Mutations in a Minibinder Against a Bacterial Acyltransferase

The target is an acyltransferase from bacteria; the sequence shown may be one domain of it.

Target sequence: MKKIFFLISKVIIPLFYSQKYLTGRWFQYPNVEGYKWCWKAVFLQKILGKNRKVPWPISGQIVVGNKDNIHFDINDLNNFQHYGCYFQNYRGNITLGKGTYIAPNVGIITENHDLLNLDLHQKAQDVVIGEQCWIGMN

Starting minibinder, 65 residues: SMRVNIEYKNNKFDVELSDDEEEVKIEGKDGTEVIARREDGLVVIRIIDEKGKVAATIQTPAYSH

The predicted pose of the binder on its target:
């Protein structure tokens, strides 16, 4: 059953999500957790359109403002599978260091405060969260 | 408590807010600063640029189990 689920998922799920995000530890047999996340998310995300443009599986209870302005290790895809987080990142880039955990209900909001100084090389300000951080209260 | 490493404009900030602390301020070399503060049931970390404007905000519920 588990192997059949994996093989079917490996064929079908790339029709809905970018292959880049279907690699790594969550998608290496016998680990099927990555594909479970995809099947859990696909109807709301790709059929009903909640977070449709996001090319990785993401919980309907999580908000990403701009998919191109958040950068993370593919092995940390777990950060997008729970609830309550909001990445209001229309104005700046967020980079999450490898192994960093984002707890439920955490918000990360970026601002572009230099609108009067229209330097195109500074449109996306980088805020880098270090590796192996825990963002949220324990 | 919460501890996070933040990099912004060639500054590295090691931000820690203990359960007994209301506010922590960390100054960068270039006038940049980070302020972590307890607000309305949240812990709010603000990254403030050299002009005094907020570049980014990280916020999380202040409670843990």
């Amino acid at each position: 059953m588990k192997k059949i689920f994996f093989l079917i998922s490996k064929v079908i799920i790339p029709l809905f999500y970018s292959q880049k995000y279907l690699t790594g530890r969550w998608f290496q047999y016998p680990n099927v957790e990555g594909y479970k996340w995809c099947w859990k998310a696909v109807f709301l995300q790709k059929i009903l359109g909640k977070n449709r443009k996001v090319p990785w599986p993401i919980s309907g209870q999580i908000v990403v403002g701009n998919k191109d302005n958040i950068h993370f290790d593919i092995n940390d895809l777990n950060n997008f599978q729970h609830y309550g987080c909001y990445f209001q990142n229309y104005r700046g880039n967020i980079t999450l260091g490898k192994g960093t955990y984002i707890a439920p209900n955490v918000g990360i909001i970026t601002e572009n405060h230099d609108l009067l100084n229209l330097d195109l090389h500074q449109k996306a300000q980088d805020v880098v969260i270090g590796e192996q951080c825990w963002i949220g209260m324990n | 408590s919460m501890r996070v490493n933040i990099e912004y404009k060639n500054n590295k900030f090691d931000v820690e807010l203990s359960d007994d602390e209301e506010e922590v301020k960390i100054e960068g070399k270039d006038g940049t600063e980070v302020i972590a503060r307890r607000e309305d049931g949240l812990v709010v970390i603000r990254i403030i640029d050299e002009k005094g404007k907020v570049a980014a905000t990280i916020q999380t519920p202040a409670y843990s189990h």

Every structure, gain, loss and neutral result described here is a computed estimate, not a laboratory measurement.

1. Mutant V4I/P61F/H65Q alters the first strand, the end of the last strand and the C-terminal tail of the starting design, which is the first parent. The triple mutation is predicted to be strongly deleterious. In the parent, binder V4 lies against target residues I129, C133 and I135, P61 rests on target N105, and H65 only grazes N138. The mutant cannot be placed reliably on the target, so its new contacts are unknown. One possible reason is size, since phenylalanine is much bulkier than the proline it replaces, but the three mutations are not separated. The parent is unchanged.

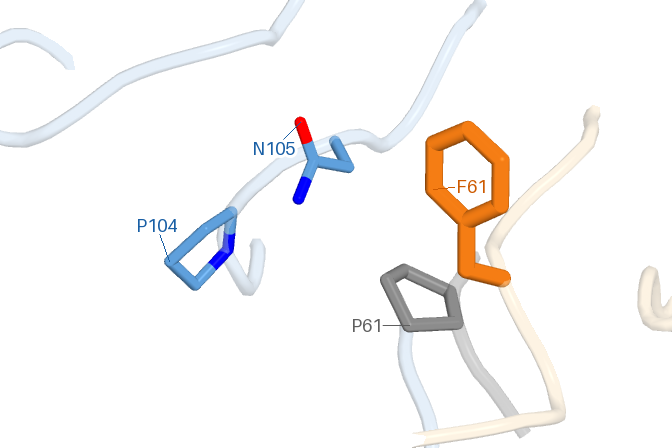
Close-up of P61F near target residues P104 and N105, with the old side chain in gray, the new one in orange and the target in blue. The close-ups each come from a single predicted structure, whose polar contacts are dashed; the text goes by what most predictions agree on, which may be fewer bonds.

2. Mutant R3E/I6K/H65N places two charge changes on the first strand and a smaller polar residue in the tail. It is expected to reduce affinity greatly. All three parent side chains make only light contact: R3 with target W134, I6 with V127, V128 and I129, and H65 with N138. No dependable pose emerges for the mutant. The likeliest liability is I6K, which would bring a charge towards the nonpolar side chains of V127, V128 and I129, though the bundle cannot prove it. The starting design remains the parent.

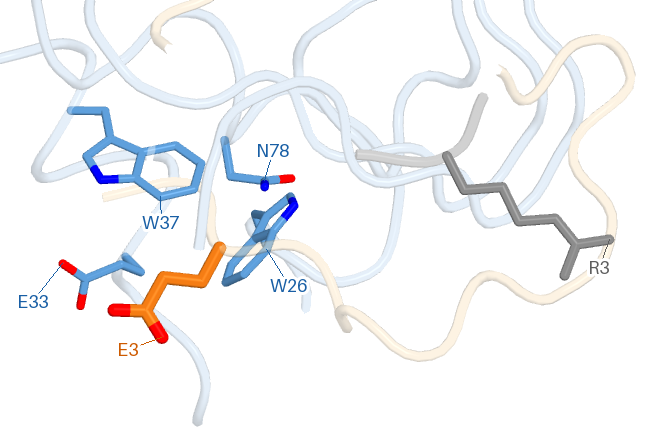
Close-up of R3E, with the mutant laid onto the parent's pose, near target residues W26, E33, W37 and N78.

3. Mutant K51P/A56L/I58F changes a loop residue and two positions on the last strand. The combination is predicted to be strongly deleterious. K51 has no steady contact with the target, whereas A56 sits against target T110 and I58 against target I108. Once again the modelled complex is too uncertain to show what the new residues do. Both strand mutations add bulk where the parent already fits, which may be the trouble, but K51P could also contribute. None of the three is carried forward.

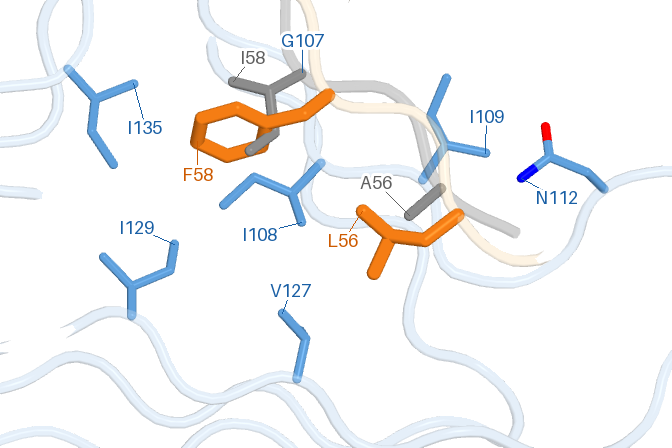
Close-up of I58F and A56L near target residues G107, I108, I109, N112, V127, I129 and I135.

4. Mutant A56D tests a single position on the last strand, and it is predicted to be deleterious. The parent's alanine touches target T110. Aspartate reaches further, meeting T110, Q125 and V127, while binder I47 gives up its own contact with V127. More contact at this position therefore does not bring a better prediction. A plausible reason is that the negative charge must sit beside the nonpolar side chain of V127, where it is poorly matched. A56 stays in the parent.

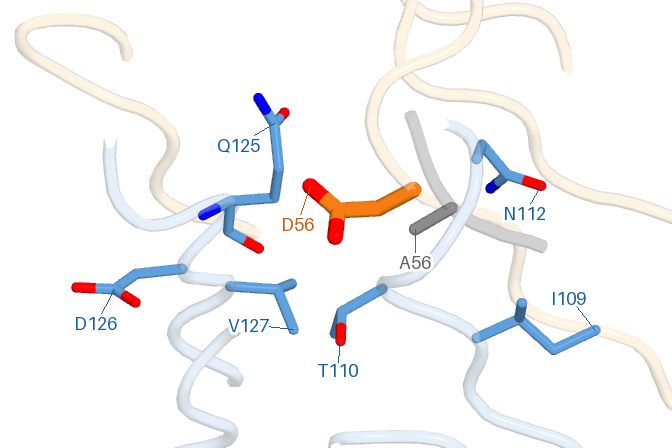
Close-up of A56D near target residues I109, T110, N112, Q125, D126 and V127.

5. Mutant A55T changes the neighbouring residue on the same strand and is predicted to be neutral. In the parent, the backbone of binder A55 hydrogen-bonds with the backbone of target E111. In the mutant that bond is no longer seen, and T55 makes only light contact with I109, T110 and E111. Elsewhere, M2 loses target G136 and I47 loses V127. These losses would suggest a poorer design, so the contacts do not explain the level result. The mutation is not kept.

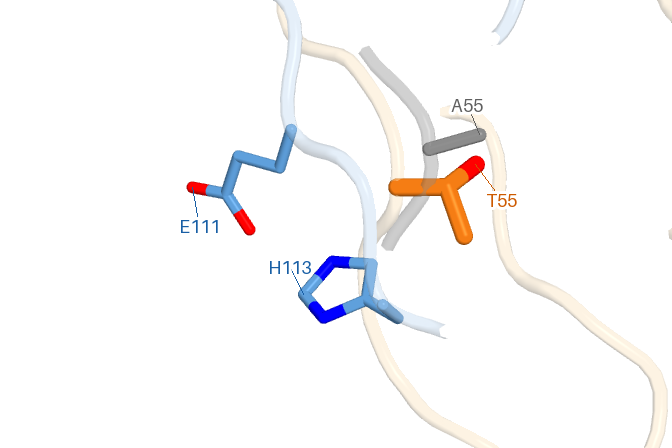
Close-up of A55T near target residues E111 and H113.

6. Mutant T57L/T60K/Y63I alters the last strand and the loop that follows it. It is expected to reduce affinity by a large margin. T57 pairs backbone to backbone with target I109, T60 rests on target G136, and Y63 grazes target M137. The mutant's position on the target is not predicted with confidence, so the fate of these contacts cannot be followed. T60K replaces a small polar residue with a long charged one, a possible source of difficulty, but the three effects remain entangled. The parent is still the starting design.

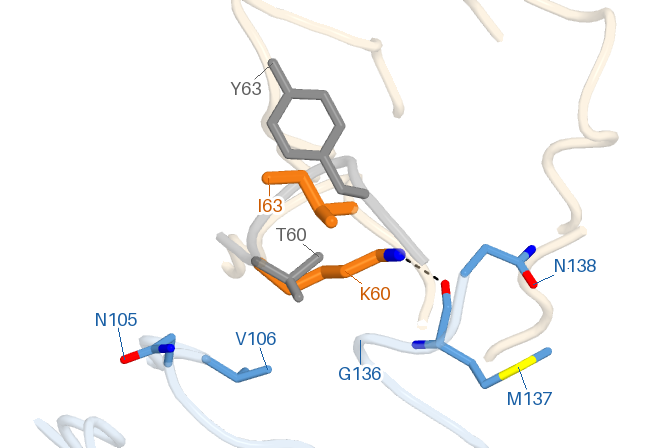
Close-up of T60K and Y63I near target residues N105, V106, G136, M137 and N138.

7. Mutant N5P/Y8F/T60A combines two changes on the first strand with one on the last. It is predicted to be beneficial and becomes the new parent, carrying all three mutations forward. P5 keeps the backbone hydrogen bond with target G130 and lies against both G130 and C133, where N5 touched only C133. F8 settles against target Q125 and V127, which Y8 merely grazed along with D126. A60 makes lighter contact than T60 did, now with V106 and G136. I58 gains target I129, while M2 loses G136 and V4 loses I129 and C133. Greater nonpolar contact at positions 5 and 8 may account for the gain, but no single mutation can claim it.

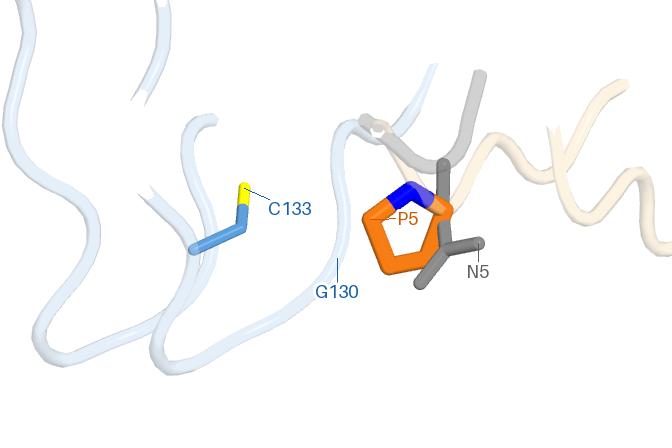
Close-up of N5P near target residues G130 and C133.

8. Mutant P5L/I58L/Q59S is built on the new parent, with one change on the first strand and two on the last. It is predicted to be strongly deleterious. L5 retains the backbone bond with target G130 and the contact with C133 but no longer lies against G130. L58 keeps I108 and loses I129. S59 preserves the backbone bond with G107 but not the hydrogen bond that Q59 makes to target Y86. M2 also leaves I135. The shorter serine plausibly cannot reach Y86, yet the bundle does not show how much that matters. P5, I58 and Q59 remain.

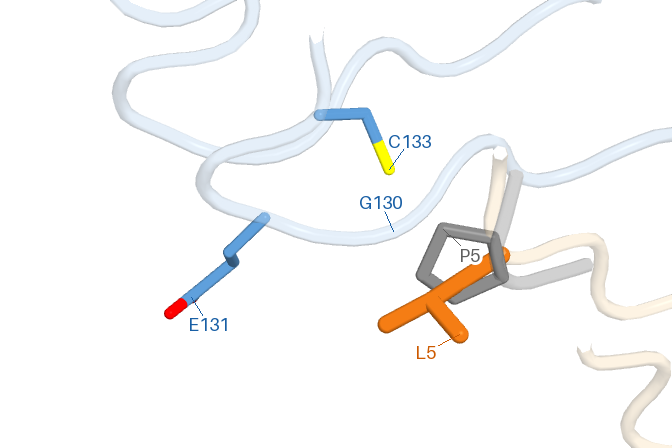
Close-up of P5L near target residues G130, E131 and C133.

9. Mutant A56E returns to the small alanine on the last strand, and the single mutation is predicted to be strongly deleterious. In the current parent, A56 makes light contact with target I109, T110 and V127. With glutamate there, the computation no longer settles on a trustworthy complex. As with A56D, a likely reason is a charged group placed next to nonpolar target side chains, here on a longer chain. The parent keeps A56.

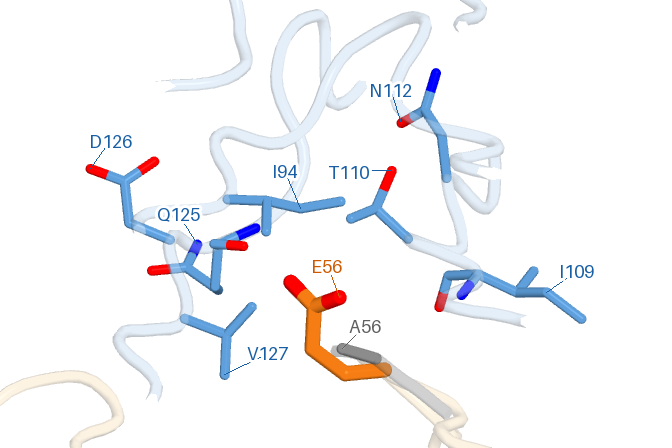
Close-up of A56E near target residues I94, I109, T110, N112, Q125, D126 and V127.

10. Mutant A56K puts the opposite charge at the same site, and it too is expected to reduce affinity greatly. The starting point is the same light contact between A56 and target I109, T110 and V127, and again the mutant has no reliable placement. Because negative and positive residues both fare badly here, simple attraction or repulsion is a weak explanation. A better inference is that the site does not readily accept a charged side chain of either sign. Alanine is retained.

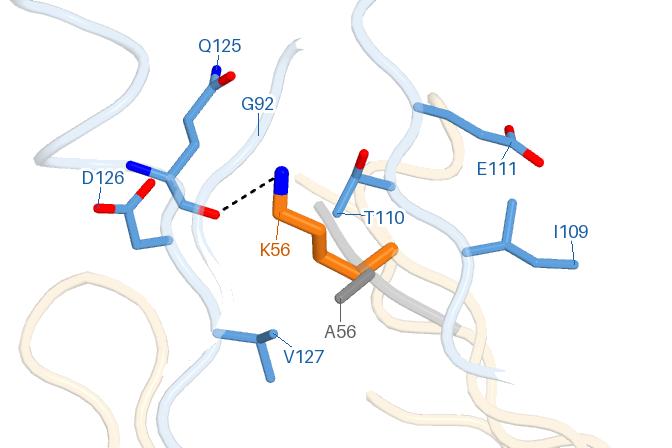
Close-up of A56K near target residues G92, I109, T110, E111, Q125, D126 and V127.

11. Mutant E7D/F8L/I58R changes two neighbours on the first strand and one residue on the last. The result is predicted to be strongly deleterious. In the parent, E7 pairs through its backbone with target V128, F8 lies against Q125 and V127, and I58 rests on I108 and I129. The mutant yields no complex clear enough for comparison. I58R is the most suspect change, because it exchanges a nonpolar side chain facing two target isoleucines for a charged one. That remains an inference, since E7D and F8L are present too. The parent does not change.

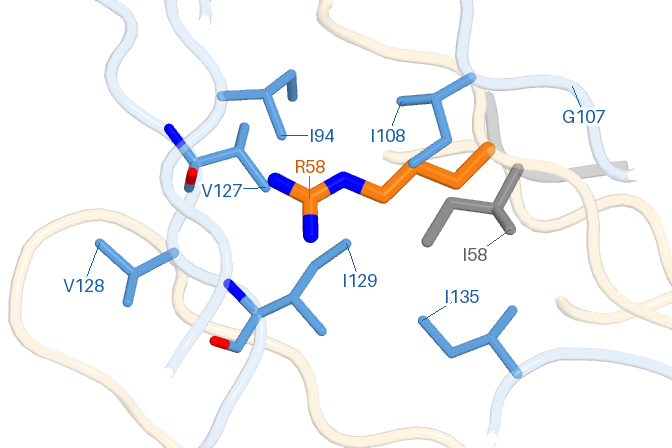
Close-up of I58R, with the mutant laid onto the parent's pose, near target residues I94, G107, I108, V127, V128, I129 and I135.

12. Mutant V54I enlarges a nonpolar loop residue just before the last strand and is predicted to be neutral. V54 has no steady contact with the target, whereas I54 reaches target E111. At the same time, M2 on the first strand loses its contact with I135. The new contact sets a nonpolar side chain against an acidic residue, a pairing that may offer little. V54 stays in the parent.

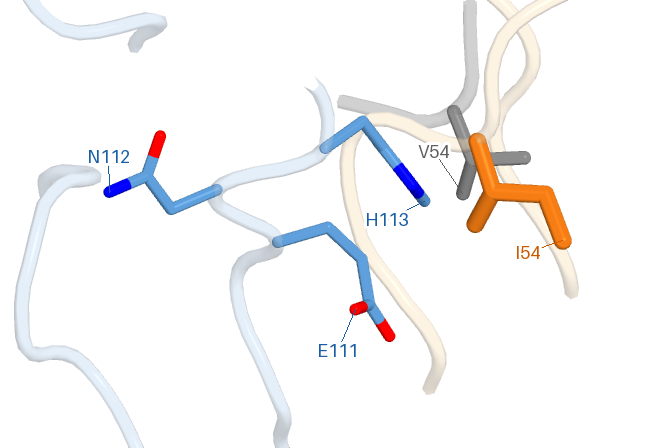
Close-up of V54I near target residues E111, N112 and H113.

13. Mutant M2F/P5M/A62S makes two changes on the first strand and one in the loop near the C-terminus. It is predicted to be deleterious. F2 still lies against target I135, as M2 does. M5 keeps the backbone bond and contact with G130 but loses C133, and S62 gives up the light touch that A62 has on M137. I58 also loses I129. The reduced nonpolar contact fits the poorer prediction, though it cannot be assigned to one mutation. All three parent residues are kept.

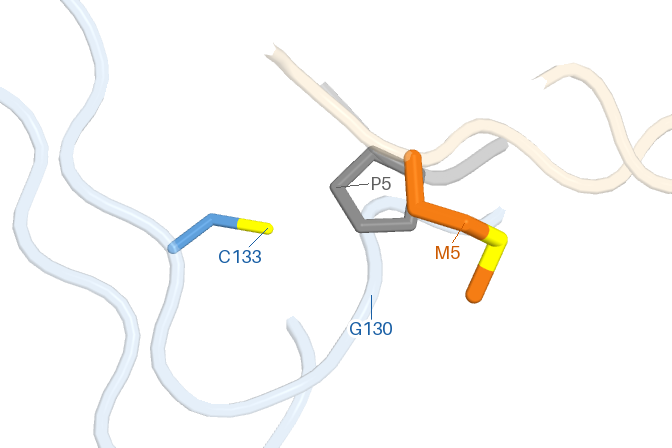
Close-up of P5M near target residues G130 and C133.

14. Mutant T57Y introduces a large aromatic residue on the last strand, and its predicted effect is neutral. The backbone pairing between binder residue 57 and target I109 survives. Y57 adds side-chain contact with I109 and E111, while M2 loses I135 at the other side of the interface. The added contact and the lost one may offset each other. The parent keeps T57.

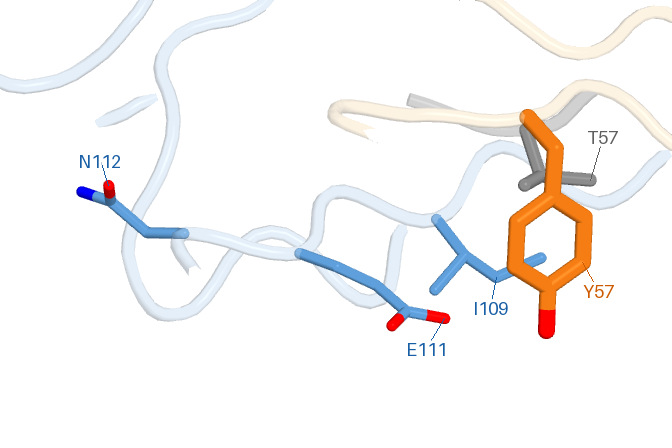
Close-up of T57Y near target residues I109, E111 and N112.

15. Mutant Y63F removes a single hydroxyl group from the loop after the last strand and is predicted to be neutral. Y63 rests on target M137, and F63 does the same. The aromatic ring is common to both residues, so the hydroxyl appears to contribute little to the prediction. Y63 is left in place.

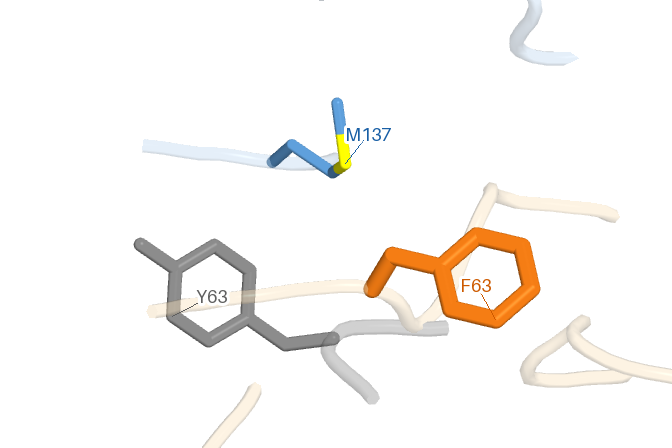
Close-up of Y63F near target residue M137.

16. Mutant Q59R exchanges a neutral polar residue for a positively charged one on the last strand. It is predicted to be beneficial and becomes the new parent. R59 makes the same listed contacts as Q59: a hydrogen bond to target Y86 and a backbone pairing with G107. Elsewhere, M2 moves from I135 to G136, and P61 gains V106. These modest shifts do not clearly explain the improvement. What can be said is that arginine retains the polar link to Y86, and the gain belongs to this mutation alone.

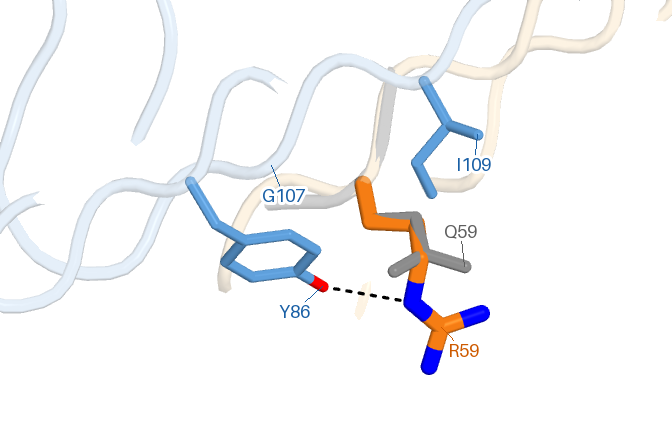
Close-up of Q59R near target residues Y86, G107 and I109.

17. Mutant I47F enlarges a nonpolar residue on the fifth strand and is predicted to be deleterious. I47 lies against target V127, but F47 only grazes it. F8 also loses V127 and P61 loses M137, while K9 gains contact with Q125. The larger ring is probably a poorer fit beside V127 than the isoleucine. I47 remains in the parent.

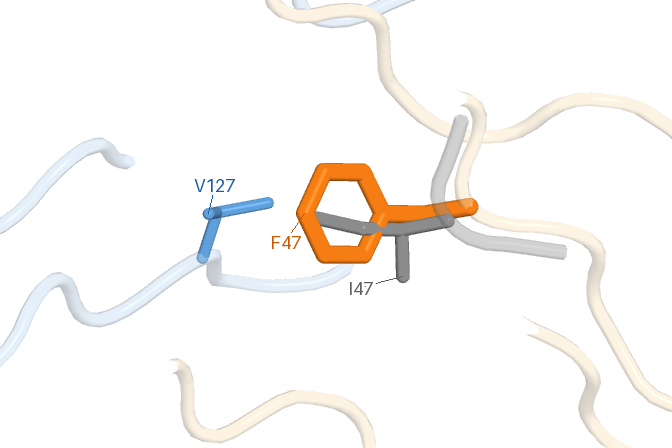
Close-up of I47F near target residue V127.

18. Mutant M2F/E7Y/A55R changes two first-strand residues and one on the last strand. It is expected to reduce affinity greatly. In the parent, M2 touches target G136, E7 pairs with and lies against V128, and A55 forms its backbone bond with E111. The modelled mutant has no well-defined seat on the target. All three replacements are bulkier, so crowding is possible, but the data do not identify which one is at fault. None is adopted.

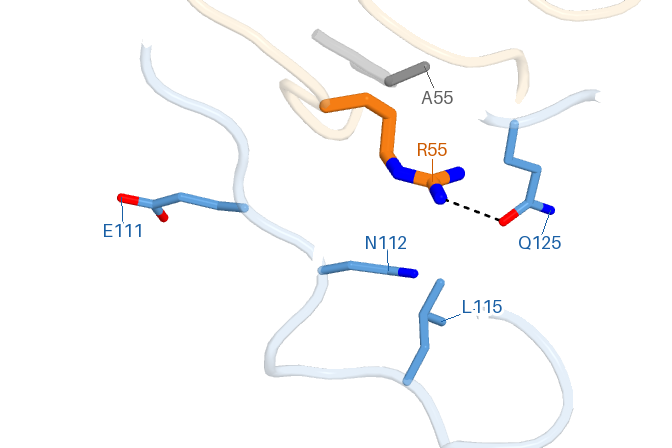
Close-up of A55R near target residues E111, N112, L115 and Q125.

19. Mutant F8L/D49S/A55L alters the first strand, a loop and the last strand. It is predicted to be beneficial and replaces the parent, with all three mutations retained. L8 keeps target Q125 but gives up V127. L55 now lies against Q125, although the backbone bond between A55 and E111 is no longer seen. K9 gains Q125, and I47 loses V127. D49 sits near target E111, so replacing it with neutral serine removes a repulsion between like charges. That may help, but the share owed to each mutation is unknown.

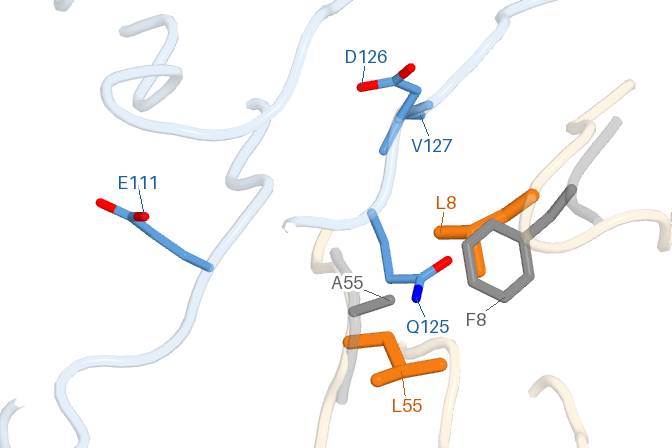
Close-up of A55L and F8L near target residues E111, Q125, D126 and V127.

This last mutant is the best design overall and is predicted to be far better than the starting one. It differs from it by N5P, Y8L, D49S, A55L, Q59R and T60A.

Final design: SMRVPIELKNNKFDVELSDDEEEVKIEGKDGTEVIARREDGLVVIRIISEKGKVLATIRAPAYSH

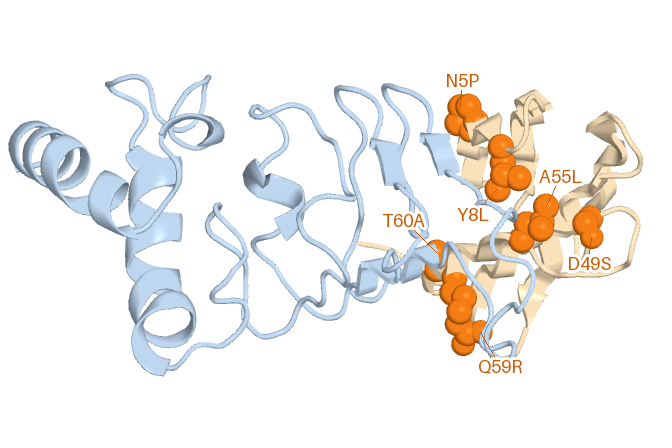
The whole final complex, with the target in pale blue, the binder in pale orange and the side chains that differ from the start as orange spheres.

What this target wants from a binder, according to the predictions, is two edge strands that pair with its own backbone and carry mostly nonpolar side chains. In the final model, binder residues 5 and 7 pair with target G130 and V128, while 57 and 59 pair with I109 and G107. Around this frame, V4 meets I129 and I135, P5 meets G130 and C133, and I58 meets I108.

The clearest lessons come from single mutations. Position 56 favors a small, uncharged residue: aspartate, glutamate and lysine all do worse than alanine, and leucine fails within a bundle. Position 59 favors arginine over glutamine, with the hydrogen bond to Y86 kept in both. Position 47 favors isoleucine over phenylalanine beside V127. Position 63 accepts either tyrosine or phenylalanine, position 57 tolerates tyrosine, and position 54 tolerates isoleucine.

Other lessons are less certain because mutations came together. Proline at 5 appears in a beneficial bundle, while leucine and methionine there appear in deleterious ones. Isoleucine at 58 outlasts phenylalanine, leucine and arginine, each tested only in company. Leucine at 8 belongs to one failed bundle and one successful one, so its value depends on context or on its partners. At 55, threonine is neutral, arginine sits in a failed bundle and leucine in a successful one, which leans towards a nonpolar residue. Serine at 49 is a reasonable way to avoid an acidic residue near E111.

The predictions therefore favor keeping the strand pairing, matching nonpolar target residues with well-fitted nonpolar side chains, and placing arginine where it can reach Y86. They advise against charge at position 56 and against extra bulk beside V127. They also show that a longer contact list is not, by itself, a sign of a better design.